A phenylalanine at the end of a helix, just ahead of a pair of glycines, is the landmark of this site on a nuclear transport factor 2 family protein from Actinomycetes. The binder is a nanobody, numbered sequentially rather than by an antibody scheme.

Target sequence: MTGCDAPTAAERAAATDTLTGLLHALDALDWAGARVYLADRLRTDYTELFGGEPAEQTGDELIAQWQGLLPGFTATQHLVGPALVQRRADGLRLETHVAGQHVVADAPGGQVWAVYGNYLVTLLPAGARYVITDLVLQLHFVNGNTDLPLLAAERATSDPRTPRAG

Starting nanobody: QVQLVEYGGGSVQAGGYLRLSCVASGSGFVIWQNGWYRQAPGKERELVASILSTGRTNYADSVKGRFTISRDNAKNTVYLQMNSLKPEDTAVYYCAALAGEGRWKVYWGQGTQVTVSS

The predicted pose of the binder on its target:
Amino acid sequence: MTGCDAPTAAERAAATDTLTGLLHALDALDWAGARVYLADRLRTDYTELFGGEPAEQTGDELIAQWQGLLPGFTATQHLVGPALVQRRADGLRLETHVAGQHVVADAPGGQVWAVYGNYLVTLLPAGARYVITDLVLQLHFVNGNTDLPLLAAERATSDPRTPRAG
Amino acid sequence: QVQLVEYGGGSVQAGGYLRLSCVASGSGFVIWQNGWYRQAPGKERELVASILSTGRTNYADSVKGRFTISRDNAKNTVYLQMNSLKPEDTAVYYCAALAGEGRWKVYWGQGTQVTVSS
């Protein structure tokens, strides 16, 4: 990492809390809580996992995309490792390992689908917090039943799980 | 919206082969995962083969080694090559696609009958 100042401890904590906060909110289906961590417009790149092309979209559109998938799992849990954070001219850059566990109870072929990779995240200050402006999943591998996204996307419409209070 | 149409079903004797195709049409869609499902009378629908947009495939144990799923992106078409067919493969076969920008949806074809006689 050349040509950039090291981030302060506060900047490192804020960047890490932003991604971790987003992932906790997504696992809880707390859409309003998730939305606060997203810029009004951001770039997303999940092409290594799902194919297609990188997208530029609104934070609301990205929330709607997750609403079409995550409620179809019986449970999800996204764990991240310690982050590498760098200061850039236009904000902060964060890289961390992610392990996303996804369950559809009683799914034929196995009930677990797990995604392992890196999140590469760009964050800009927005008032007292940071918001994500670029979110990239760099895939290492998947494990388990790779049919679960197909099953969960259908279930998100026909039999979604209910968010739990608190 | 995505519309899926299956072709290639029919009757064949045990040990024979069939090739199913599923043509996707519509506008403004991105397909991330395709699947072939089958449903025999009185049984639950089961996924027999799937292919991700990355080219990664998966097969049910009952068809592994006999069925091959493939995809032709230029034609928006997914194929299921079914070899060494057995009477227990008799079912209605459905094409499925996980597609849609902004909201994830599964789209289904109408189904095509495959009958394998001894």

All structures here are modelled, so every effect on binding is a prediction, not a measurement. Each step makes one or more substitutions in the incumbent, the best binder so far.

Problem: In the computational model, does changing Leu98 to Gln in CDR3 tighten or loosen the complex?

Solution: It loosens the modelled complex greatly. Leu98 rests against the target's Pro149, Leu150 and Ala153, whereas the variant cannot be placed reliably. A polar amide probably suits this nonpolar patch poorly. Leucine stays.

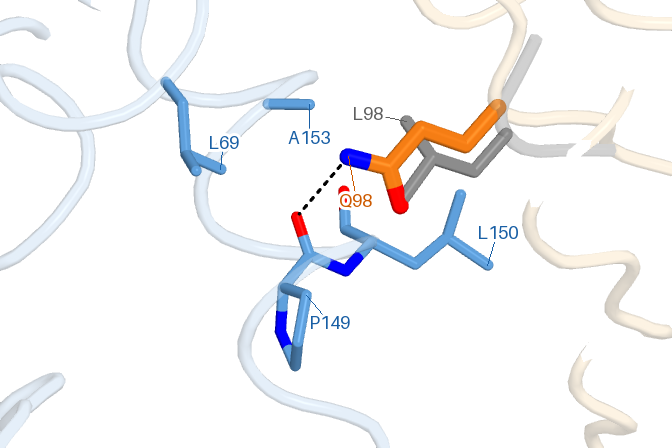
Leu98 (gray) to Gln (orange), with the target's Leu69, Pro149, Leu150 and Ala153 in blue. The close-ups each come from a single predicted structure, whose polar contacts are dashed; the description keeps to bonds found in a majority of the models.

Problem: Imagine a binder that differs from the incumbent only by Val106 to Trp in CDR3. How would its affinity compare?

Solution: Its predicted affinity is far lower. Val106 fits against Leu150, Ala153 and Glu154 on a target helix, and with tryptophan no dependable binding arrangement emerges. The indole may be too bulky for that space, and valine is retained.

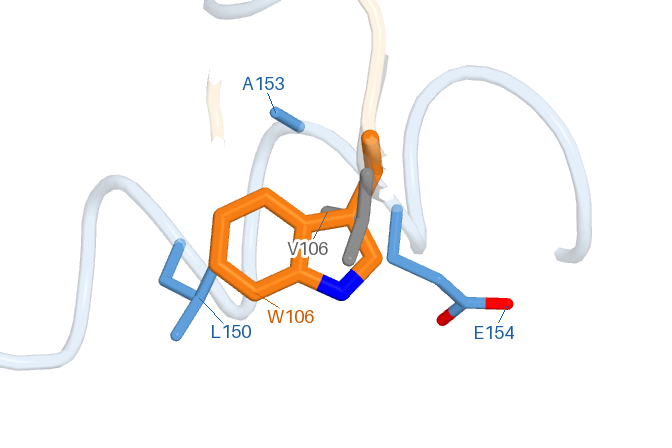
Val106 to Trp near the target's Leu150, Ala153 and Glu154, with the variant laid onto the earlier pose.

Problem: Does Asn58 to His in CDR2 leave binding intact?

Solution: No, it severely impairs predicted binding and is discarded. Asn58 only grazes the target's Thr146 and Asp147, yet the histidine variant has no convincing placement. Such light contacts do not explain so large a loss.

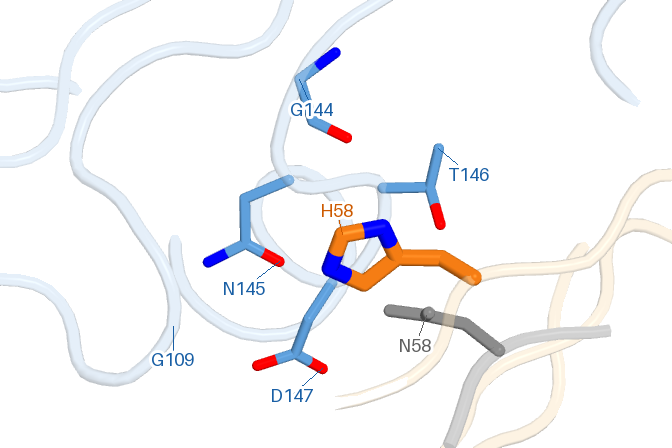
Asn58 to His beside the target's Asn145, Thr146 and Asp147.

Problem: Does the nanobody bind better with Val30 to His in CDR1?

Solution: Yes, it is predicted to bind better, and His30 is carried forward. Valine meets only the target's Gly52, while histidine covers Gly51 too. Glycines leave their backbone accessible, which may suit a flat ring.

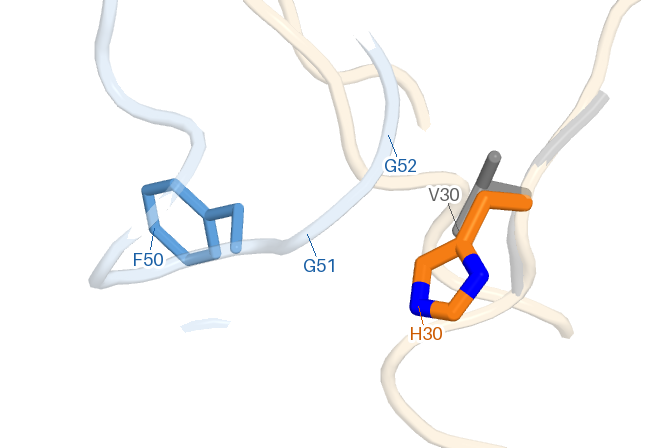
Val30 to His near the target's Phe50, Gly51 and Gly52, with the old binder laid onto the new pose.

Problem: What does Gly100 to Leu in CDR3 do to binding, and why?

Solution: It greatly enhances computed binding and joins the incumbent. Glycine merely brushes the target's Phe50 and Gly51, whereas leucine lies against its Gln65. Elsewhere, binder Trp32 reaches target Trp113, and binder Ser53 and Arg103 gain hydrogen bonds to the target backbone at Phe50 and Gln67, respectively. Binder Asn58 leaves target Asp147, and binder Gly102 loses a backbone hydrogen bond to Gln65. Replacing a flexible glycine may help by resettling the interface as well as by adding surface.

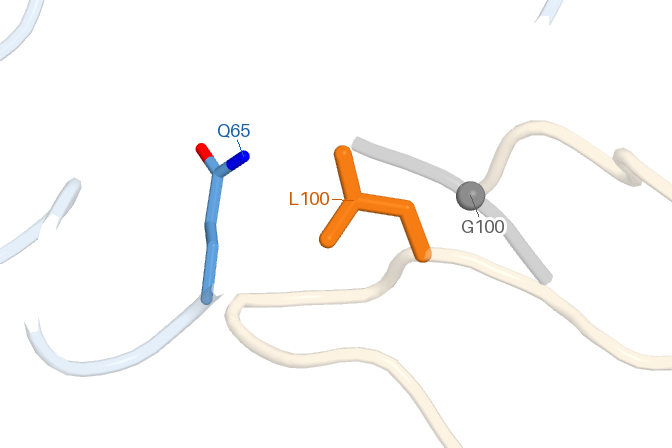
Gly100 to Leu beside the target's Gln65, with the old binder laid onto the new pose.

Problem: How does a binder with Leu98 to Glu compare with the incumbent?

Solution: It is expected to underperform by a wide margin, so leucine remains. Leu98 now covers the target's Pro149 and Leu150, and the glutamate variant yields no trustworthy complex. Burying a charge is costly, and together with the glutamine result this suggests that the position needs a nonpolar side chain.

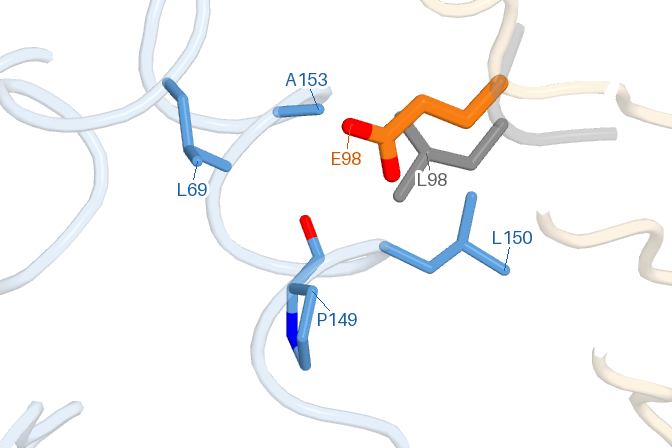
Leu98 to Glu among the target's Leu69, Pro149, Leu150 and Ala153.

Problem: Does Trp32 to Tyr in CDR1 tighten or loosen the modelled complex?

Solution: Neither; predicted binding is about the same, and the incumbent stands. Tyrosine keeps tryptophan's contacts with the target's Phe50 and Pro149, but gives up Trp113 and a hydrogen bond to the Leu49 backbone. Binder Arg103 also parts from target Gly68. An aromatic ring against Phe50 and Pro149 may supply most of what this position offers.

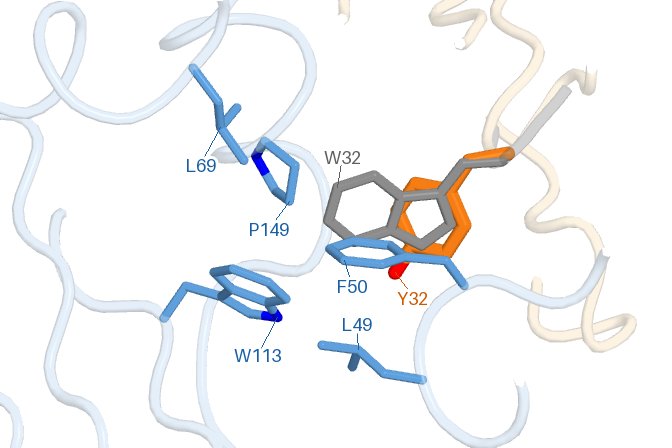
Trp32 to Tyr among the target's Leu49, Phe50, Trp113 and Pro149.

Problem: Suppose Ser50 to Phe and Thr54 to Ser in CDR2 accompany Leu98 to Met. How would affinity compare?

Solution: Predicted affinity is comparable, and none of the three is kept. The binder's Ser50 has no lasting contact, while its replacement leans on the target's Thr146 and Asp147. Position 54 loses a faint touch on target Glu48. Methionine holds the target's Pro149 and Leu150 and adds Ala153.

Binder His30 gains a hydrogen bond to the target's Gly52 backbone and binder Tyr37 meets Asp147, but binder Trp32 loses target Trp113. Methionine fits the inferred nonpolar preference at 98, though the substitutions could be offsetting one another.

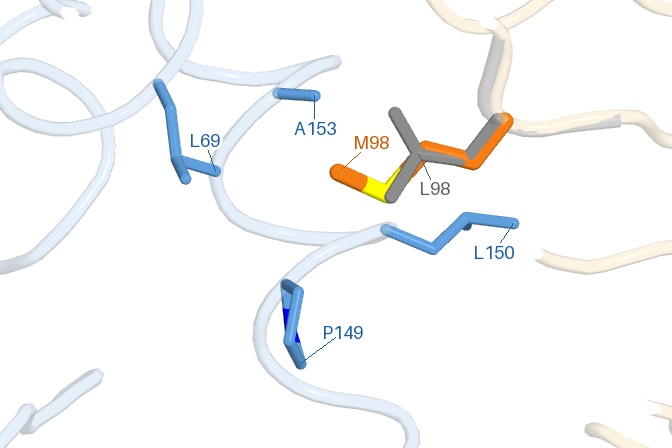
Leu98 to Met with the target's Leu69, Pro149, Leu150 and Ala153.

Problem: Is binding preserved with Trp104 to Lys in CDR3?

Solution: No, modelled binding is impaired, and tryptophan stays. Its ring spans the target's Phe50, Gln65 and Leu69, while lysine finds no stable partner. The binder's Trp32, Ser53 and Leu100 also lose interactions, although its Leu47 and Asn58 gain some. A slender, charged chain probably cannot replace a broad ring on this largely hydrophobic surface.

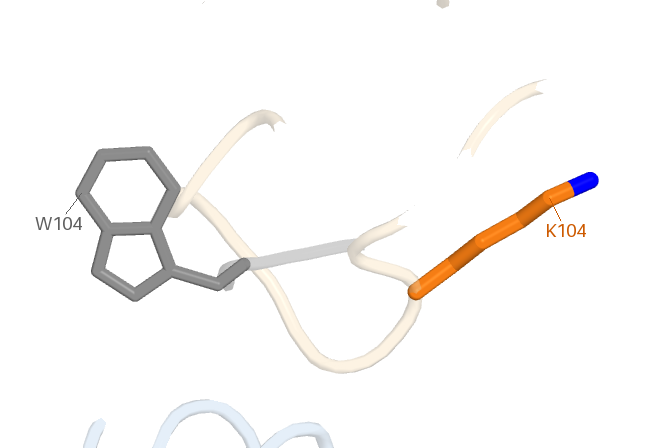
Trp104 to Lys, with the old binder laid onto the new pose.

Problem: Does the nanobody bind better with Trp32 to Tyr and Gln33 to Met in CDR1, plus Arg56 to Lys in CDR2?

Solution: No, it is predicted to bind about as well, so the incumbent holds. Tyrosine again keeps the target's Phe50 and Pro149 while losing Trp113 and the Leu49 hydrogen bond. Methionine settles against the target's Asp147 and Leu150, which glutamine only skims, but lysine has less contact than arginine with target Thr146. Gains and losses may cancel.

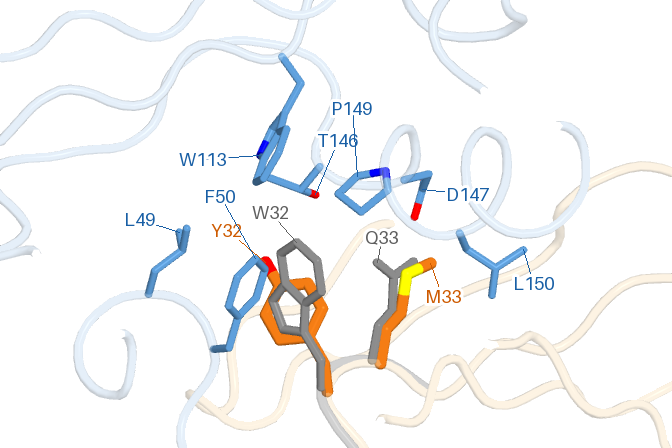
Trp32 to Tyr and Gln33 to Met near the target's Phe50, Asp147, Pro149 and Leu150.

Problem: What happens to binding when Trp32 to Tyr, Ser53 to Trp and Leu100 to Asn alter all three CDRs?

Solution: Computed binding is essentially unchanged, and the set is dropped. Ser53 hydrogen-bonds to the target backbone at Phe50; tryptophan bonds at Leu49 instead and lies across Leu49, Phe50 and Gly51. Asparagine trades leucine's packing against target Gln65 for a hydrogen bond, and tyrosine makes the same reduced contacts as before. The binder's Arg103 and Trp104 lose interactions too, so any benefit from the new indole could be masked.

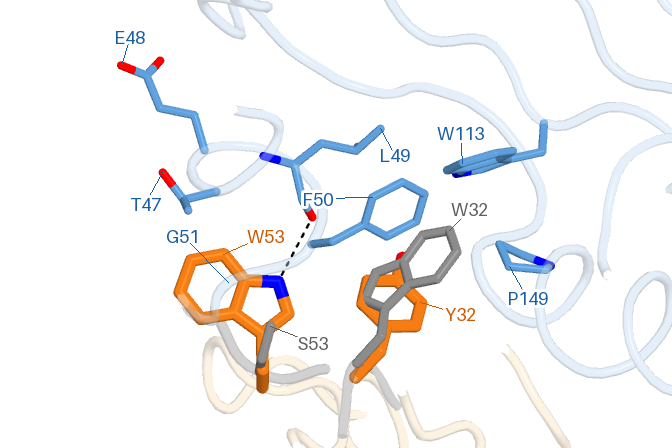
Trp32 to Tyr and Ser53 to Trp near the target's Leu49, Phe50, Gly51 and Pro149.

Problem: How does Ile31 to Val in CDR1, with Ser53 to Trp and Asn58 to Leu in CDR2, fare against the incumbent?

Solution: It is predicted to outperform the incumbent, and all three substitutions are adopted. Trp53 replaces serine's hydrogen bond with one to the target's Leu49 backbone and covers the stretch from Glu48 to Gly51. Leu58 rests on target Asp147, where asparagine only brushes neighbouring Thr146. Either residue at 31 scarcely reaches target Phe50. Binder Trp32 gains target Leu69 but loses its Leu49 bond. The broad contact at 53 is a plausible cause, but this step does not isolate it.

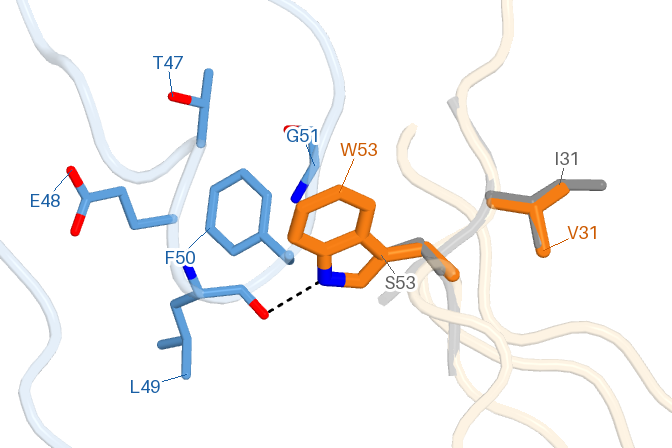
Ser53 to Trp and Ile31 to Val beside the target stretch from Thr47 to Gly51.

Problem: Do Trp32 to Phe, Leu58 to Asn and Leu100 to Asn together tighten or loosen the complex?

Solution: They loosen it in the model and are rejected. Phenylalanine retains the target's Phe50 and Pro149 but misses Leu69 and Trp113. The asparagines at 58 and 100 exchange packing for hydrogen bonds to target Asp147 and Gln65, respectively. The binder's Gln33 and Ser50 also bond to Asp147, while its Tyr37 lets go. The new hydrogen bonds apparently fail to repay the lost packing, though no single substitution can be blamed.

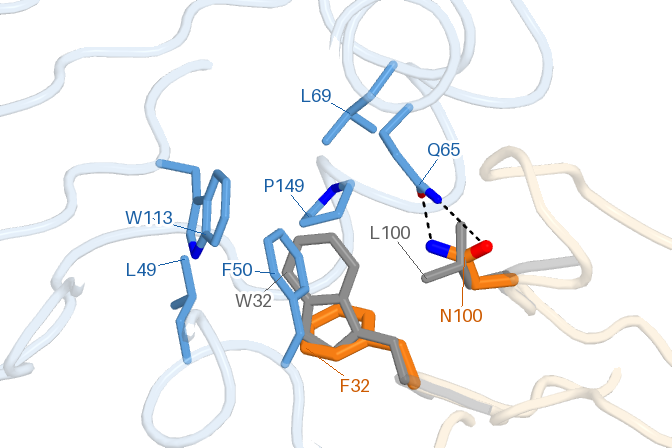
Trp32 to Phe and Leu100 to Asn with the target's Phe50, Gln65, Leu69, Trp113 and Pro149.

Problem: Picture the incumbent changed only by Trp53 to Tyr. How would its affinity compare?

Solution: Expected affinity is roughly unchanged, and tryptophan remains. Tyrosine still covers the target's Leu49, Phe50 and Gly51, with hydrogen bonds to the backbone at Thr47 and Glu48 instead of Leu49. Binder Trp32 takes up the Leu49 bond. Either aromatic side chain seems to serve, perhaps because both combine a flat face with a hydrogen-bond donor.

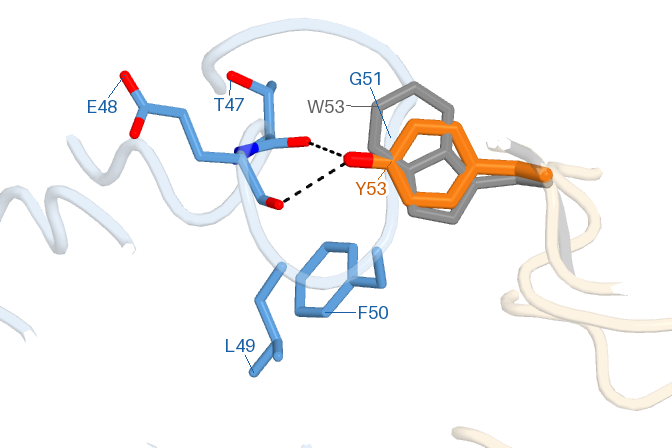
Trp53 to Tyr alongside the target stretch from Thr47 to Gly51.

Problem: Does Leu58 to Asn on its own leave binding intact?

Solution: Yes, predicted binding is essentially untouched, and the incumbent keeps leucine. Asparagine makes much lighter contact with the target's Asp147, which again hydrogen-bonds to the binder's Gln33 and Ser50 in place of Tyr37. Leu58 therefore probably contributes little to the gain it arrives with, and the loss in the triple substitution containing Asn58 likely involves position 32, position 100 or the combination.

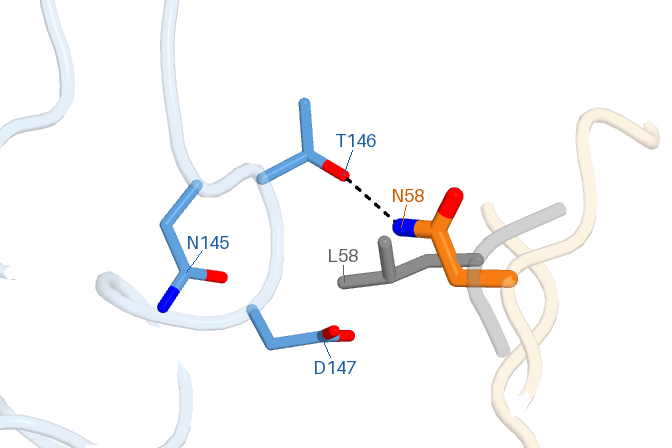
Leu58 to Asn next to the target's Asn145, Thr146 and Asp147.

The best design overall carries Val30 to His, Ile31 to Val, Ser53 to Trp, Asn58 to Leu and Gly100 to Leu. Its interface is modelled with confidence, and it is predicted to bind far better than the starting nanobody.

Final sequence: QVQLVEYGGGSVQAGGYLRLSCVASGSGFHVWQNGWYRQAPGKERELVASILWTGRTLYADSVKGRFTISRDNAKNTVYLQMNSLKPEDTAVYYCAALALEGRWKVYWGQGTQVTVSS

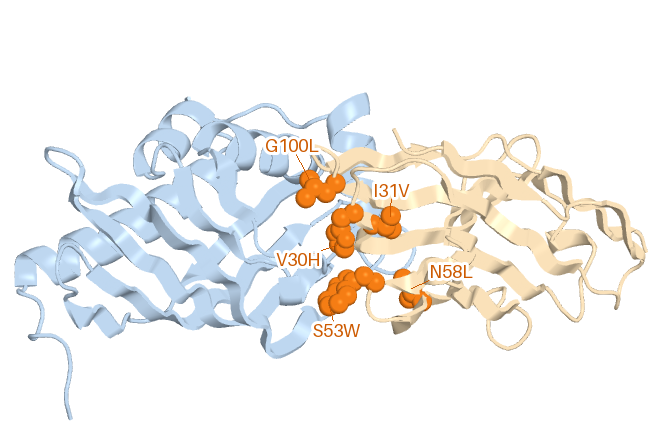
The whole final complex, with the target pale blue, the binder pale orange and the side chains that differ from the start as orange spheres.

The predictions favor a binder that surrounds the target's Phe50 and the adjoining glycines with rings: histidine at 30, tryptophan or tyrosine at 32 and 53, and tryptophan at 104. They also strongly favor leucine over glycine at 100, facing target Gln65. Along the target helix from Pro149 to Glu154, they favor nonpolar side chains of modest size, with leucine or perhaps methionine at 98 and valine at 106. Near target Asp147, either leucine or asparagine serves at 58.

The choices to avoid, by these predictions, are glutamine or glutamate at 98, tryptophan at 106, lysine at 104 and histidine at 58, along with shrinking the ring at 32 to phenylalanine while trading both leucines at 58 and 100 for asparagines.